User: The target is tRNA_anti-like, from a Saprospiraceae bacterium.

Target sequence: MKKILTFGLLIALLAGIYGYFQWNKPHKDTSKISADVVLDANDLLHAFESDESKANTQYLDKVIKVNGIIKQVENNESGKITLILATDGEMSSITCNFEPPAAKGLTQLRQGQQISIKGLCSGALMDDLMGNTVVLDRCSLAQK

Starting nanobody, numbered sequentially: EVQLVESGGGLVQAGGSLRLSCVASGITLKGNSLAWYRQPPGNERDWVATIGDGSTDYADSVKGRFTVSRDNAKNTLYLQMNSLEPEDTATYYCWDQDYDIWGQGTLVTVSS

Backbone model:
Amino acid sequence: MKKILTFGLLIALLAGIYGYFQWNKPHKDTSKISADVVLDANDLLHAFESDESKANTQYLDKVIKVNGIIKQVENNESGKITLILATDGEMSSITCNFEPPAAKGLTQLRQGQQISIKGLCSGALMDDLMGNTVVLDRCSLAQK
Amino acid sequence: EVQLVESGGGLVQAGGSLRLSCVASGITLKGNSLAWYRQPPGNERDWVATIGDGSTDYADSVKGRFTVSRDNAKNTLYLQMNSLEPEDTATYYCWDQDYDIWGQGTLVTVSS
């Protein structure tokens, strides 16, 4: 009786651990996906600032290759890296989220470096106080 | 030999202007991503401005006062610095991103 209950608890624990890892598996990055759109960071941001509804129709859920200048490199927990690309406005940017393995080695990138990034457009965060940013997820480095 | 050589640094009073030059030899600057960085005395090297392929941007502290440009015919990168402040005192370096090479630096001192 006790041995059967102990094995049942172990099996349930292993199933829960397996289910947790399957649920938390990182999404595949965009490195092997062709970009749907290629444009500069300023053009992408300006499209959303101009008409967010129209920009969502054009760019939301598209893989975008964006060219820009690194404004900031943020080291996030769990090996994730966020690159912030500069745009013309003081409080505006393109936010590029990288997950492992695509995030490896990106800490060597520096502010002021020009870069090409491919990522899935998740839309924009538009705020008069906090600033405007277009968010790209599952990013990878791209060729110029 | 491949090298970048900065010039045009010196002593200038606050509110003044200065133009830095960065001349390349052994490589061509056309099409490359080029940048200016500066190292204030006793501090780390900070980004100033980048002129890339289709993109130009500046650190927030110099926006509106500094202008980066290039002259491909002269193989030269420029930094026009206006409305200089004592906080702009630093050794200024040019960087070619594509070749990953730096100049030797030119000292700019802004007096109050």
């Amino acid at each position: 009786m006790k041995k059967i209950l102990t094995f049942g608890l172990l099996i349930a624990l292993l199933a829960g651990i397996y289910g947790y890892f399957q649920w938390n598996k990182p999404h595949k990055d965009t490195s092997k996906i062709s970009a749907d759109v290629v444009l500069d960071a300023n053009d992408l941001l300006h499209a959303f600032e101009s008409d967010e509804s129209k920009a969502n129709t054009q760019y939301l859920d598209k893989v975008i290759k964006v060219n820009g200048i690194i404004k900031q490199v943020e080291n996030n927990e769990s090996g994730k890296i966020t690159l912030i690309l500069a745009t013309d406005g003081e409080m505006s940017s393109i936010t590029c989220n990288f997950e492992p393995p695509a995030a490896k080695g990106l800490t060597q990138l520096r502010q002021g470096q020009q870069i090409s990034i491919k990522g899935l457009c998740s839309g924009a965060l538009m705020d008069d106080l906090m600033g405007n940013t277009v968010v790209l997820d599952r990013c990878s480095l791209a060729q110029k | 030999e491949v090298q970048l050589v900065e010039s045009g640094g010196g002593l200038v009073q606050a509110g003044g202007s200065l133009r830095l030059s960065c001349v390349a030899s052994g490589i061509t600057l056309k099409g490359n991503s080029l940048a200016w960085y500066r190292q204030p005395p006793g501090n780390e090297r900070d980004w100033v401005a980048t002129i890339g392929d289709g993109s130009t941007d500046y650190a927030d502290s110099v926006k509106g006062r500094f202008t980066v440009s290039r002259d491909n015919a002269k193989n030269t990168l420029y930094l026009q610095m206006n409305s200089l402040e004592p906080e702009d005192t630093a050794t200024y370096y040019c960087w070619d991103q594509d070749y990953d090479i730096w100049g030797q630096g030119t000292l700019v001192t802004v007096s109050s």

Advisor: All structures and outcomes here are computed predictions, not laboratory measurements.

User: What does the binder change Thr50Tyr/Asp100Gly do?

Advisor: The variant is predicted to bind worse, with no reliable placement on the target. In CDR2, Thr50 rested against the target's Ile69 and hydrogen-bonded to its Gly112 backbone, while Asp100 in CDR3 made no lasting contact. Tyrosine may be too bulky at 50, though either change could be responsible.

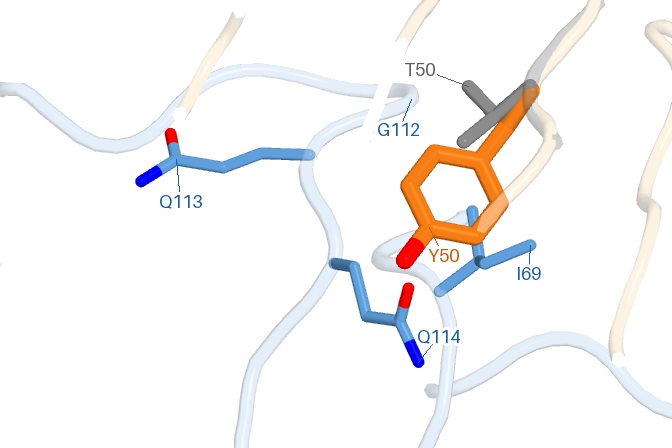
Thr50Tyr overlaid on the earlier pose near Ile69 and Gly112, with the old side chain gray, the new one orange and target residues blue. Each close-up shows one of several predicted models, with close polar atoms joined by dashes; the text follows the consensus of the predictions, so the two can differ.

User: What about Gly54Tyr/Ser55Thr in CDR2?

Advisor: This pair is predicted to bind worse, and its position is uncertain. Gly54 grazed the target's Asp40, and Ser55 lay against its Ile69. Larger side chains might crowd this turn or restrict its shape.

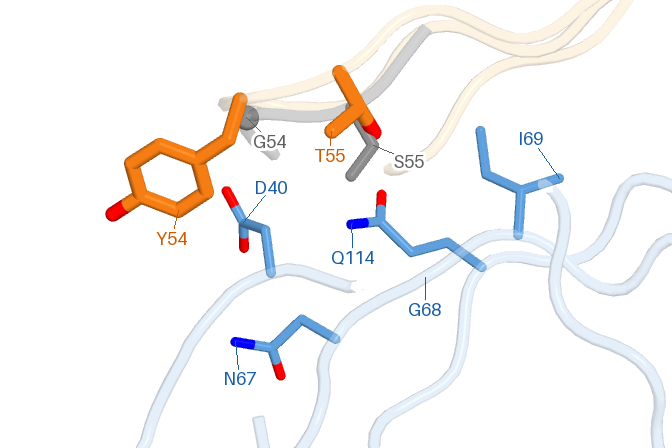
Gly54Tyr/Ser55Thr overlaid on the earlier pose near target Asp40 and Ile69.

User: And Gln97Tyr/Asp100His in CDR3?

Advisor: Predicted binding is worse, without a dependable pose. Gln97 lay along the target's Gln113 and Gln114, hydrogen-bonding to the latter's backbone. Losing that amide may matter, but its effect is not isolated.

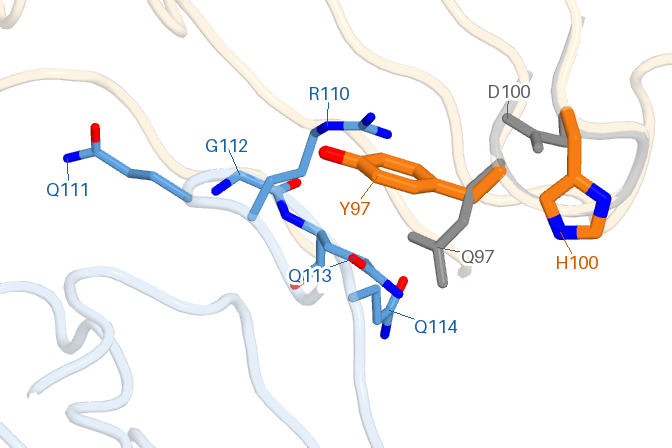
Gln97Tyr/Asp100His overlaid on the earlier pose near target Arg110, Gln113 and Gln114.

User: How does Asp57Tyr in CDR2 fare?

Advisor: It is predicted to bind far better and becomes the working design. Asp57 touched the target's Ala86, whereas tyrosine covers its Ile69 and hydrogen-bonds to its Asp40. A ring probably suits that exposed hydrophobic side chain better than a charge does. Framework Lys63 also gains hydrogen bonds to the target's backbone at Thr87 and Gly89, while binder Asp53 loses its bond to target Gln114.

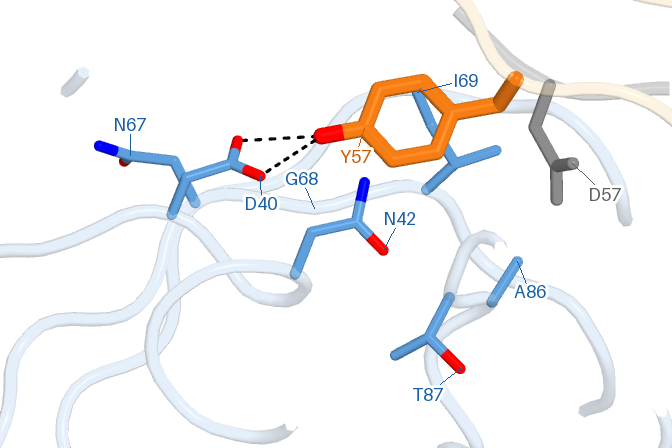
Asp57Tyr with target Asp40, Ile69 and Ala86.

User: What happens with Ser33Arg/Tyr57Trp?

Advisor: Predicted binding is about the same, so Ser33 and Tyr57 stay. In CDR1, arginine still touches the target's Gln114 but loses serine's hydrogen bond to it and nears the like-charged target Lys144. Tryptophan covers target Ile69 and Gln114, without the bond to Asp40.

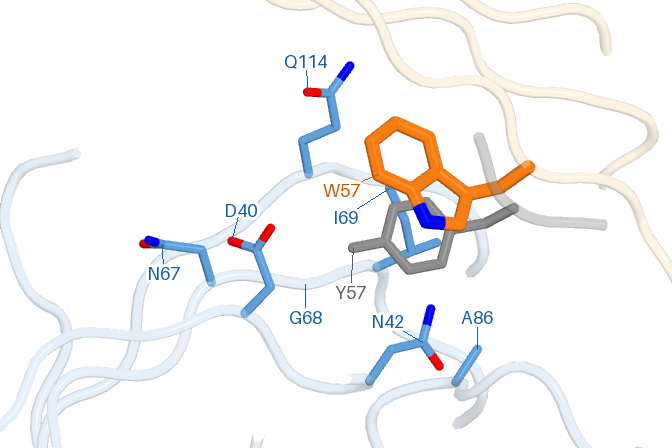
Tyr57Trp with target Asp40, Ile69 and Gln114.

User: What does Asp100Met do?

Advisor: The variant is predicted to bind worse. Asp100 only brushed the target's Arg110, and methionine makes no lasting contact. A weak charge attraction may be lost, but the contacts explain little.

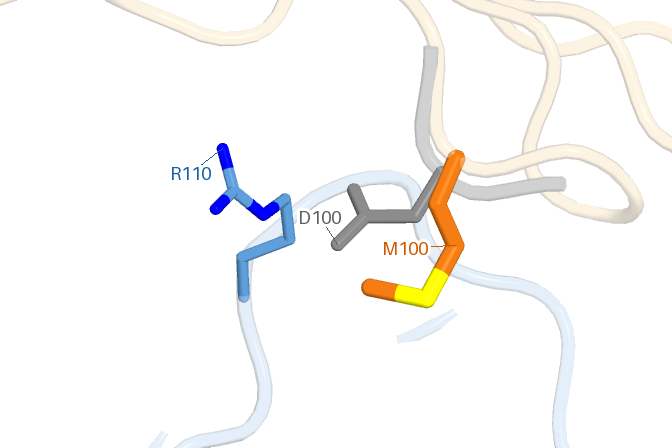
Asp100Met with target Arg110.

User: And Asp53Asn in CDR2?

Advisor: Predicted binding hardly moves, and Asp53 stays. Both side chains only skim the target's Gln114, so the charge seems unimportant here.

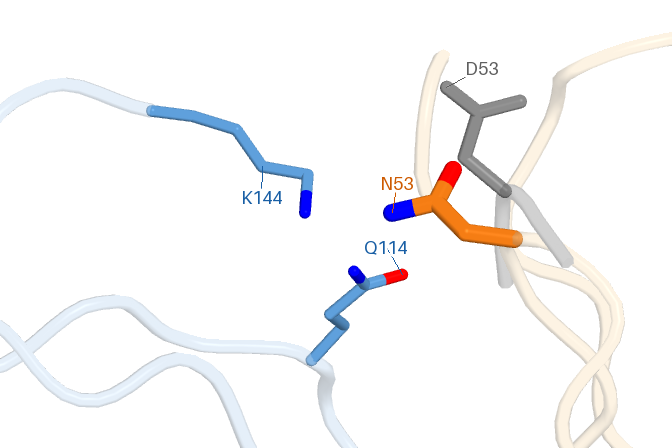
Asp53Asn with target Gln114 and Lys144.

User: What about Gln97Arg/Asp100Gln?

Advisor: This pair is predicted to bind far worse, with no trustworthy pose. It removes the amide that bonded to the target's Gln114 backbone and makes CDR3 more positive near target Arg110. Either could contribute.

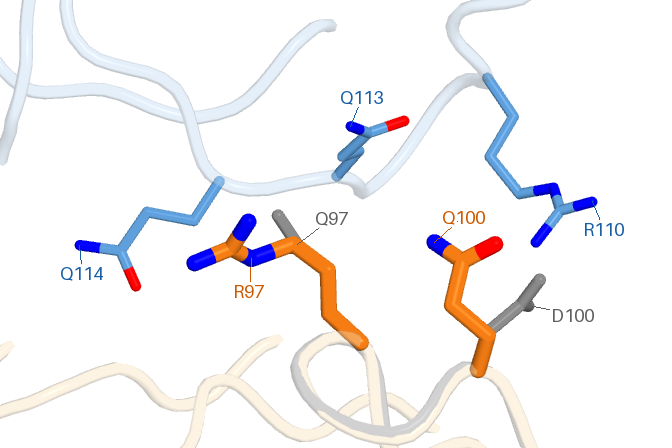
Gln97Arg/Asp100Gln overlaid on the earlier pose near target Arg110, Gln113 and Gln114.

User: How does Tyr57Trp do alone?

Advisor: It is predicted to bind about as well, and Tyr57 remains. Tryptophan keeps the target's Ile69 covered and reaches its Gln114, but loses the bond to its Asp40. Binder Lys63 loses its backbone bonds, and binder Asp60 its salt bridge to target Lys71. A large ring appears to matter more than these polar contacts.

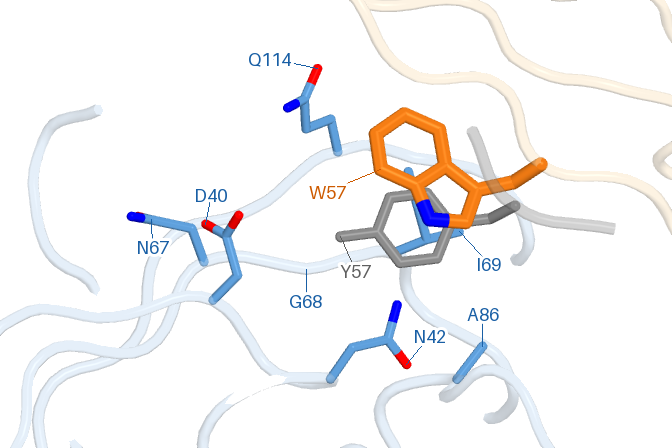
Tyr57Trp with target Asp40, Ile69 and Gln114.

User: What does Lys30Glu in CDR1 do?

Advisor: Predicted binding is essentially unchanged, and Lys30 stays. Neither side chain holds a contact with the target. Binder Lys63's backbone bonds disappear again, suggesting they contribute little.

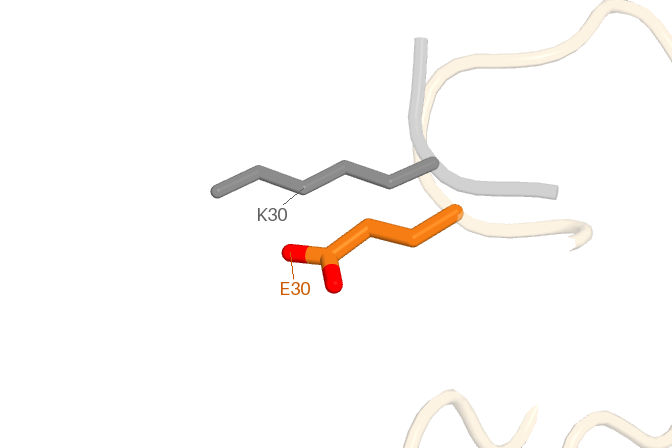
Lys30Glu, with no target residue close enough to draw.

User: And Ser33Tyr/Trp95Glu?

Advisor: The pair is predicted to bind better and enters the working design. In CDR3, Trp95 lay against the target's Arg110 and Gln113, while glutamate forms a salt bridge with Arg110. Tyr33 gives up serine's hydrogen bond to target Gln114 but touches both it and Ile69. Binder Tyr37 gains a hydrogen bond to Arg110, and binder Gln97 one to the target's Gly112 backbone. Charge pairing plausibly helps, though neither change is isolated.

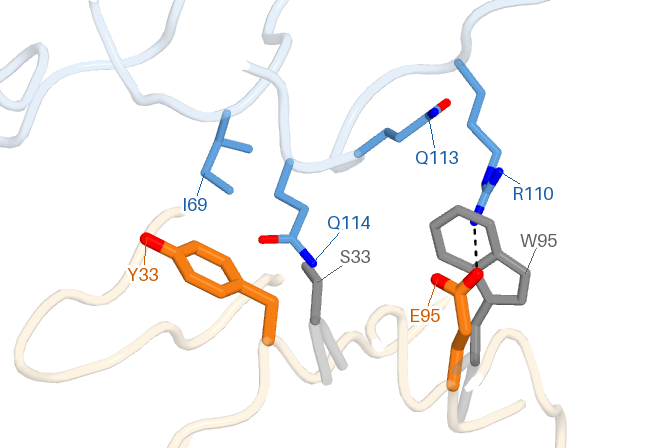
Ser33Tyr/Trp95Glu with target Ile69, Arg110 and Gln114.

User: What happens with Tyr33Thr/Gly52Trp?

Advisor: This variant is predicted to bind better and becomes the working design. Gly52 in CDR2 had no lasting contact, whereas tryptophan spreads over the target's Asp40, Asn67, Gly68, Ile69 and Gln114. Thr33 keeps only the Gln114 contact. The smaller residue may leave room for the indole, and the pair gains despite binder Asp53 nearing the like-charged Asp40.

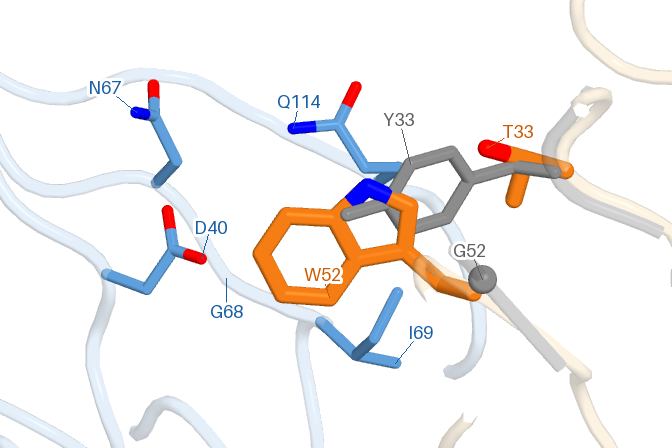
Tyr33Thr/Gly52Trp with target Asp40, Asn67, Gly68, Ile69 and Gln114.

User: What about Thr33Ile/Tyr57Thr?

Advisor: Predicted binding is far worse. Ile33 touches the target's Gln114 as threonine did. Tyr57, which now hydrogen-bonds to target Asn42 and lies on Ile69 and Ala86, gives way to a short side chain retaining only Ile69. The lost ring is the likelier cause, though Ile33 may contribute.

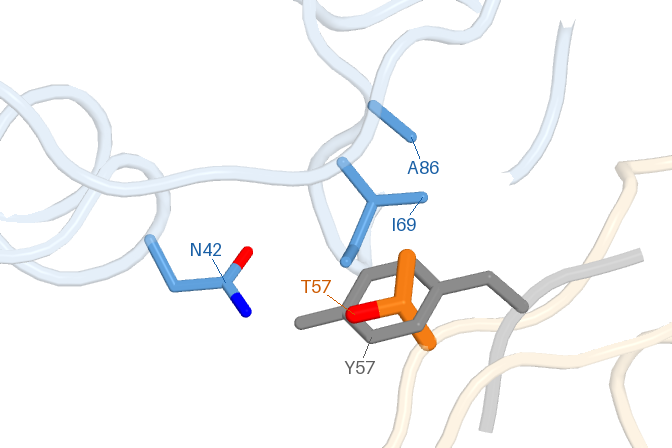
Tyr57Thr with target Asn42, Ile69 and Ala86.

User: And Thr33Trp/Thr50Leu?

Advisor: It is predicted to bind far worse, and no convincing pose emerges. Leucine lacks the hydroxyl Thr50 offered to the target's Gly112 backbone, and tryptophan at 33, by target Gln114, could crowd binder Trp52. Their effects cannot be separated.

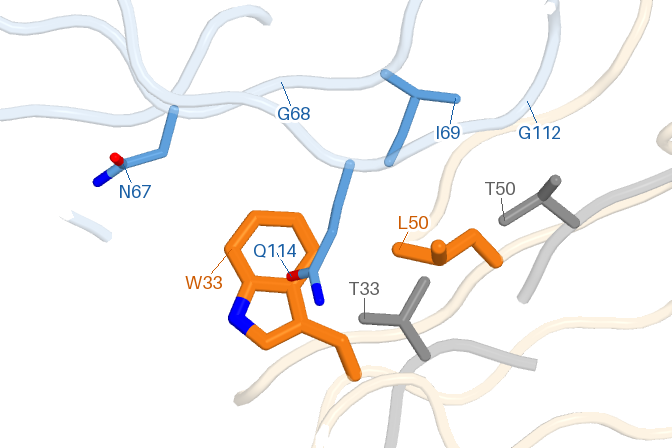
Thr33Trp/Thr50Leu overlaid on target residues Ile69, Gly112 and Gln114.

User: How does Trp52Phe/Tyr57His fare?

Advisor: The pair is predicted to bind worse. Phenylalanine keeps the target's Asn67, Ile69 and Gln114 but no longer reaches its Asp40 or Gly68. Histidine touches target Ile69, Ala86 and Thr87, without the bond to Asn42. Smaller rings may fit this surface less fully.

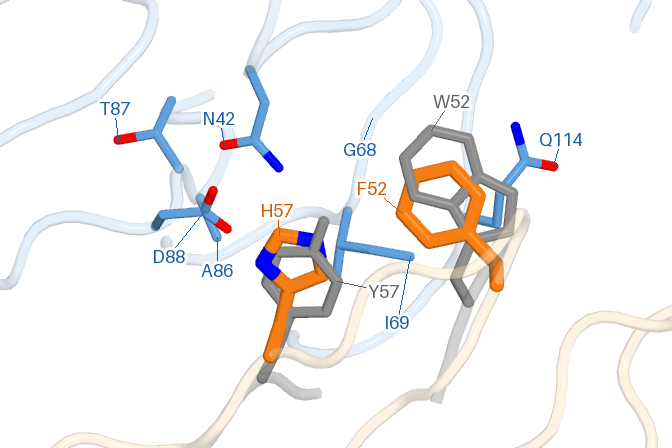
Trp52Phe/Tyr57His with target Asn42, Gly68, Ile69 and Ala86.

User: What does Glu95Tyr/Gln97Asp do?

Advisor: The result is predicted to bind far worse. Tyr95 replaces the salt bridge to the target's Arg110 with a hydrogen bond, while binder Tyr37 loses its bond to that arginine and framework Trp102 its contact. Asp97 bonds to target Gln113 and the Gln114 backbone, but no longer to Gly112. Loosening the group around Arg110 may explain part of the drop.

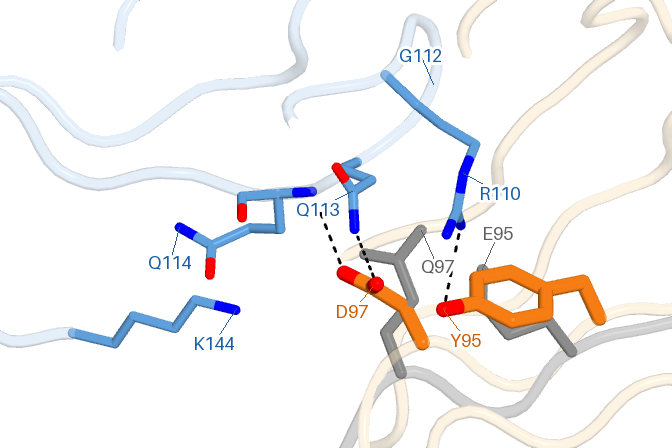
Glu95Tyr/Gln97Asp with target Arg110, Gly112, Gln113 and Gln114.

User: And Tyr57His alone?

Advisor: It is predicted to bind worse, so Tyr57 stays. Histidine touches the target's Ile69 but loses Ala86 and the bond to Asn42. Since tryptophan was tolerated earlier, histidine's smaller, more polar ring is the likely drawback.

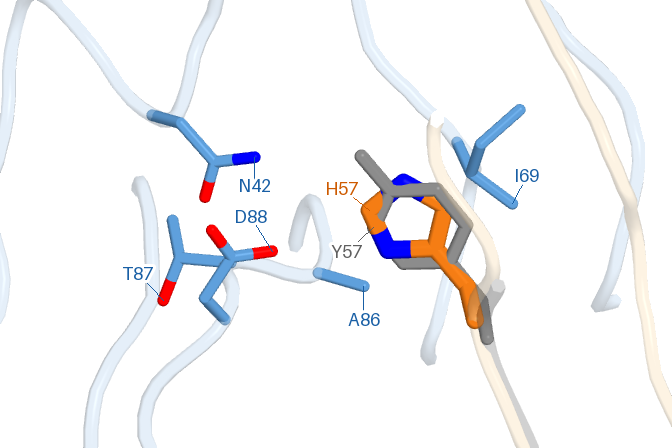
Tyr57His with target Asn42, Ile69 and Ala86.

User: Which design is best overall?

Advisor: The working design carrying Ser33Thr/Gly52Trp/Asp57Tyr/Trp95Glu is predicted to bind far better than the start, with a confidently modelled interface.

Final sequence: EVQLVESGGGLVQAGGSLRLSCVASGITLKGNTLAWYRQPPGNERDWVATIWDGSTYYADSVKGRFTVSRDNAKNTLYLQMNSLEPEDTATYYCEDQDYDIWGQGTLVTVSS

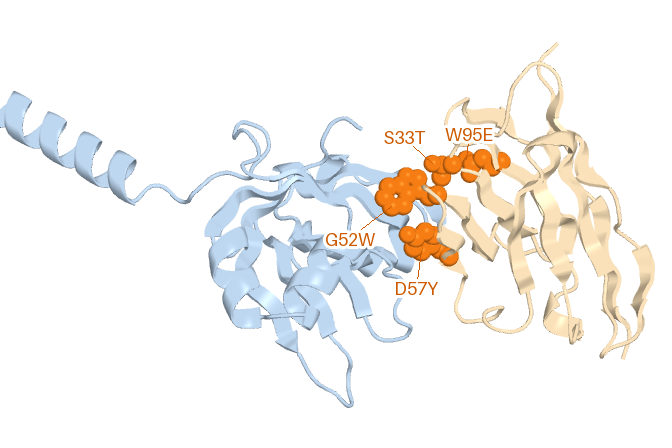
The final complex, with the target pale blue, the binder pale orange and side chains that differ from the start as orange spheres.

User: What does this target want from a binder?

Advisor: The predictions favor large aromatic side chains around the target's Ile69. The clearest case is tyrosine at binder position 57, where tryptophan does about as well in the earlier design. Trp52 covers the neighboring strand surface, paired with a small Thr33.

They also favor an acidic Glu95 facing the target's Arg110, flanked by framework Tyr37 and Trp102. Binder Thr50 and Gln97 supply hydrogen bonds to the target's backbone at Gly112 and Gln114, and framework Trp47 rests on its Gln111 and Gly112.

The predictions disfavor small or charged residues at 57 and methionine in place of Asp100. They also caution against enlarging Thr50 or the Gly54–Ser55 turn, replacing Gln97 and removing Glu95's charge, although that evidence comes only from paired changes.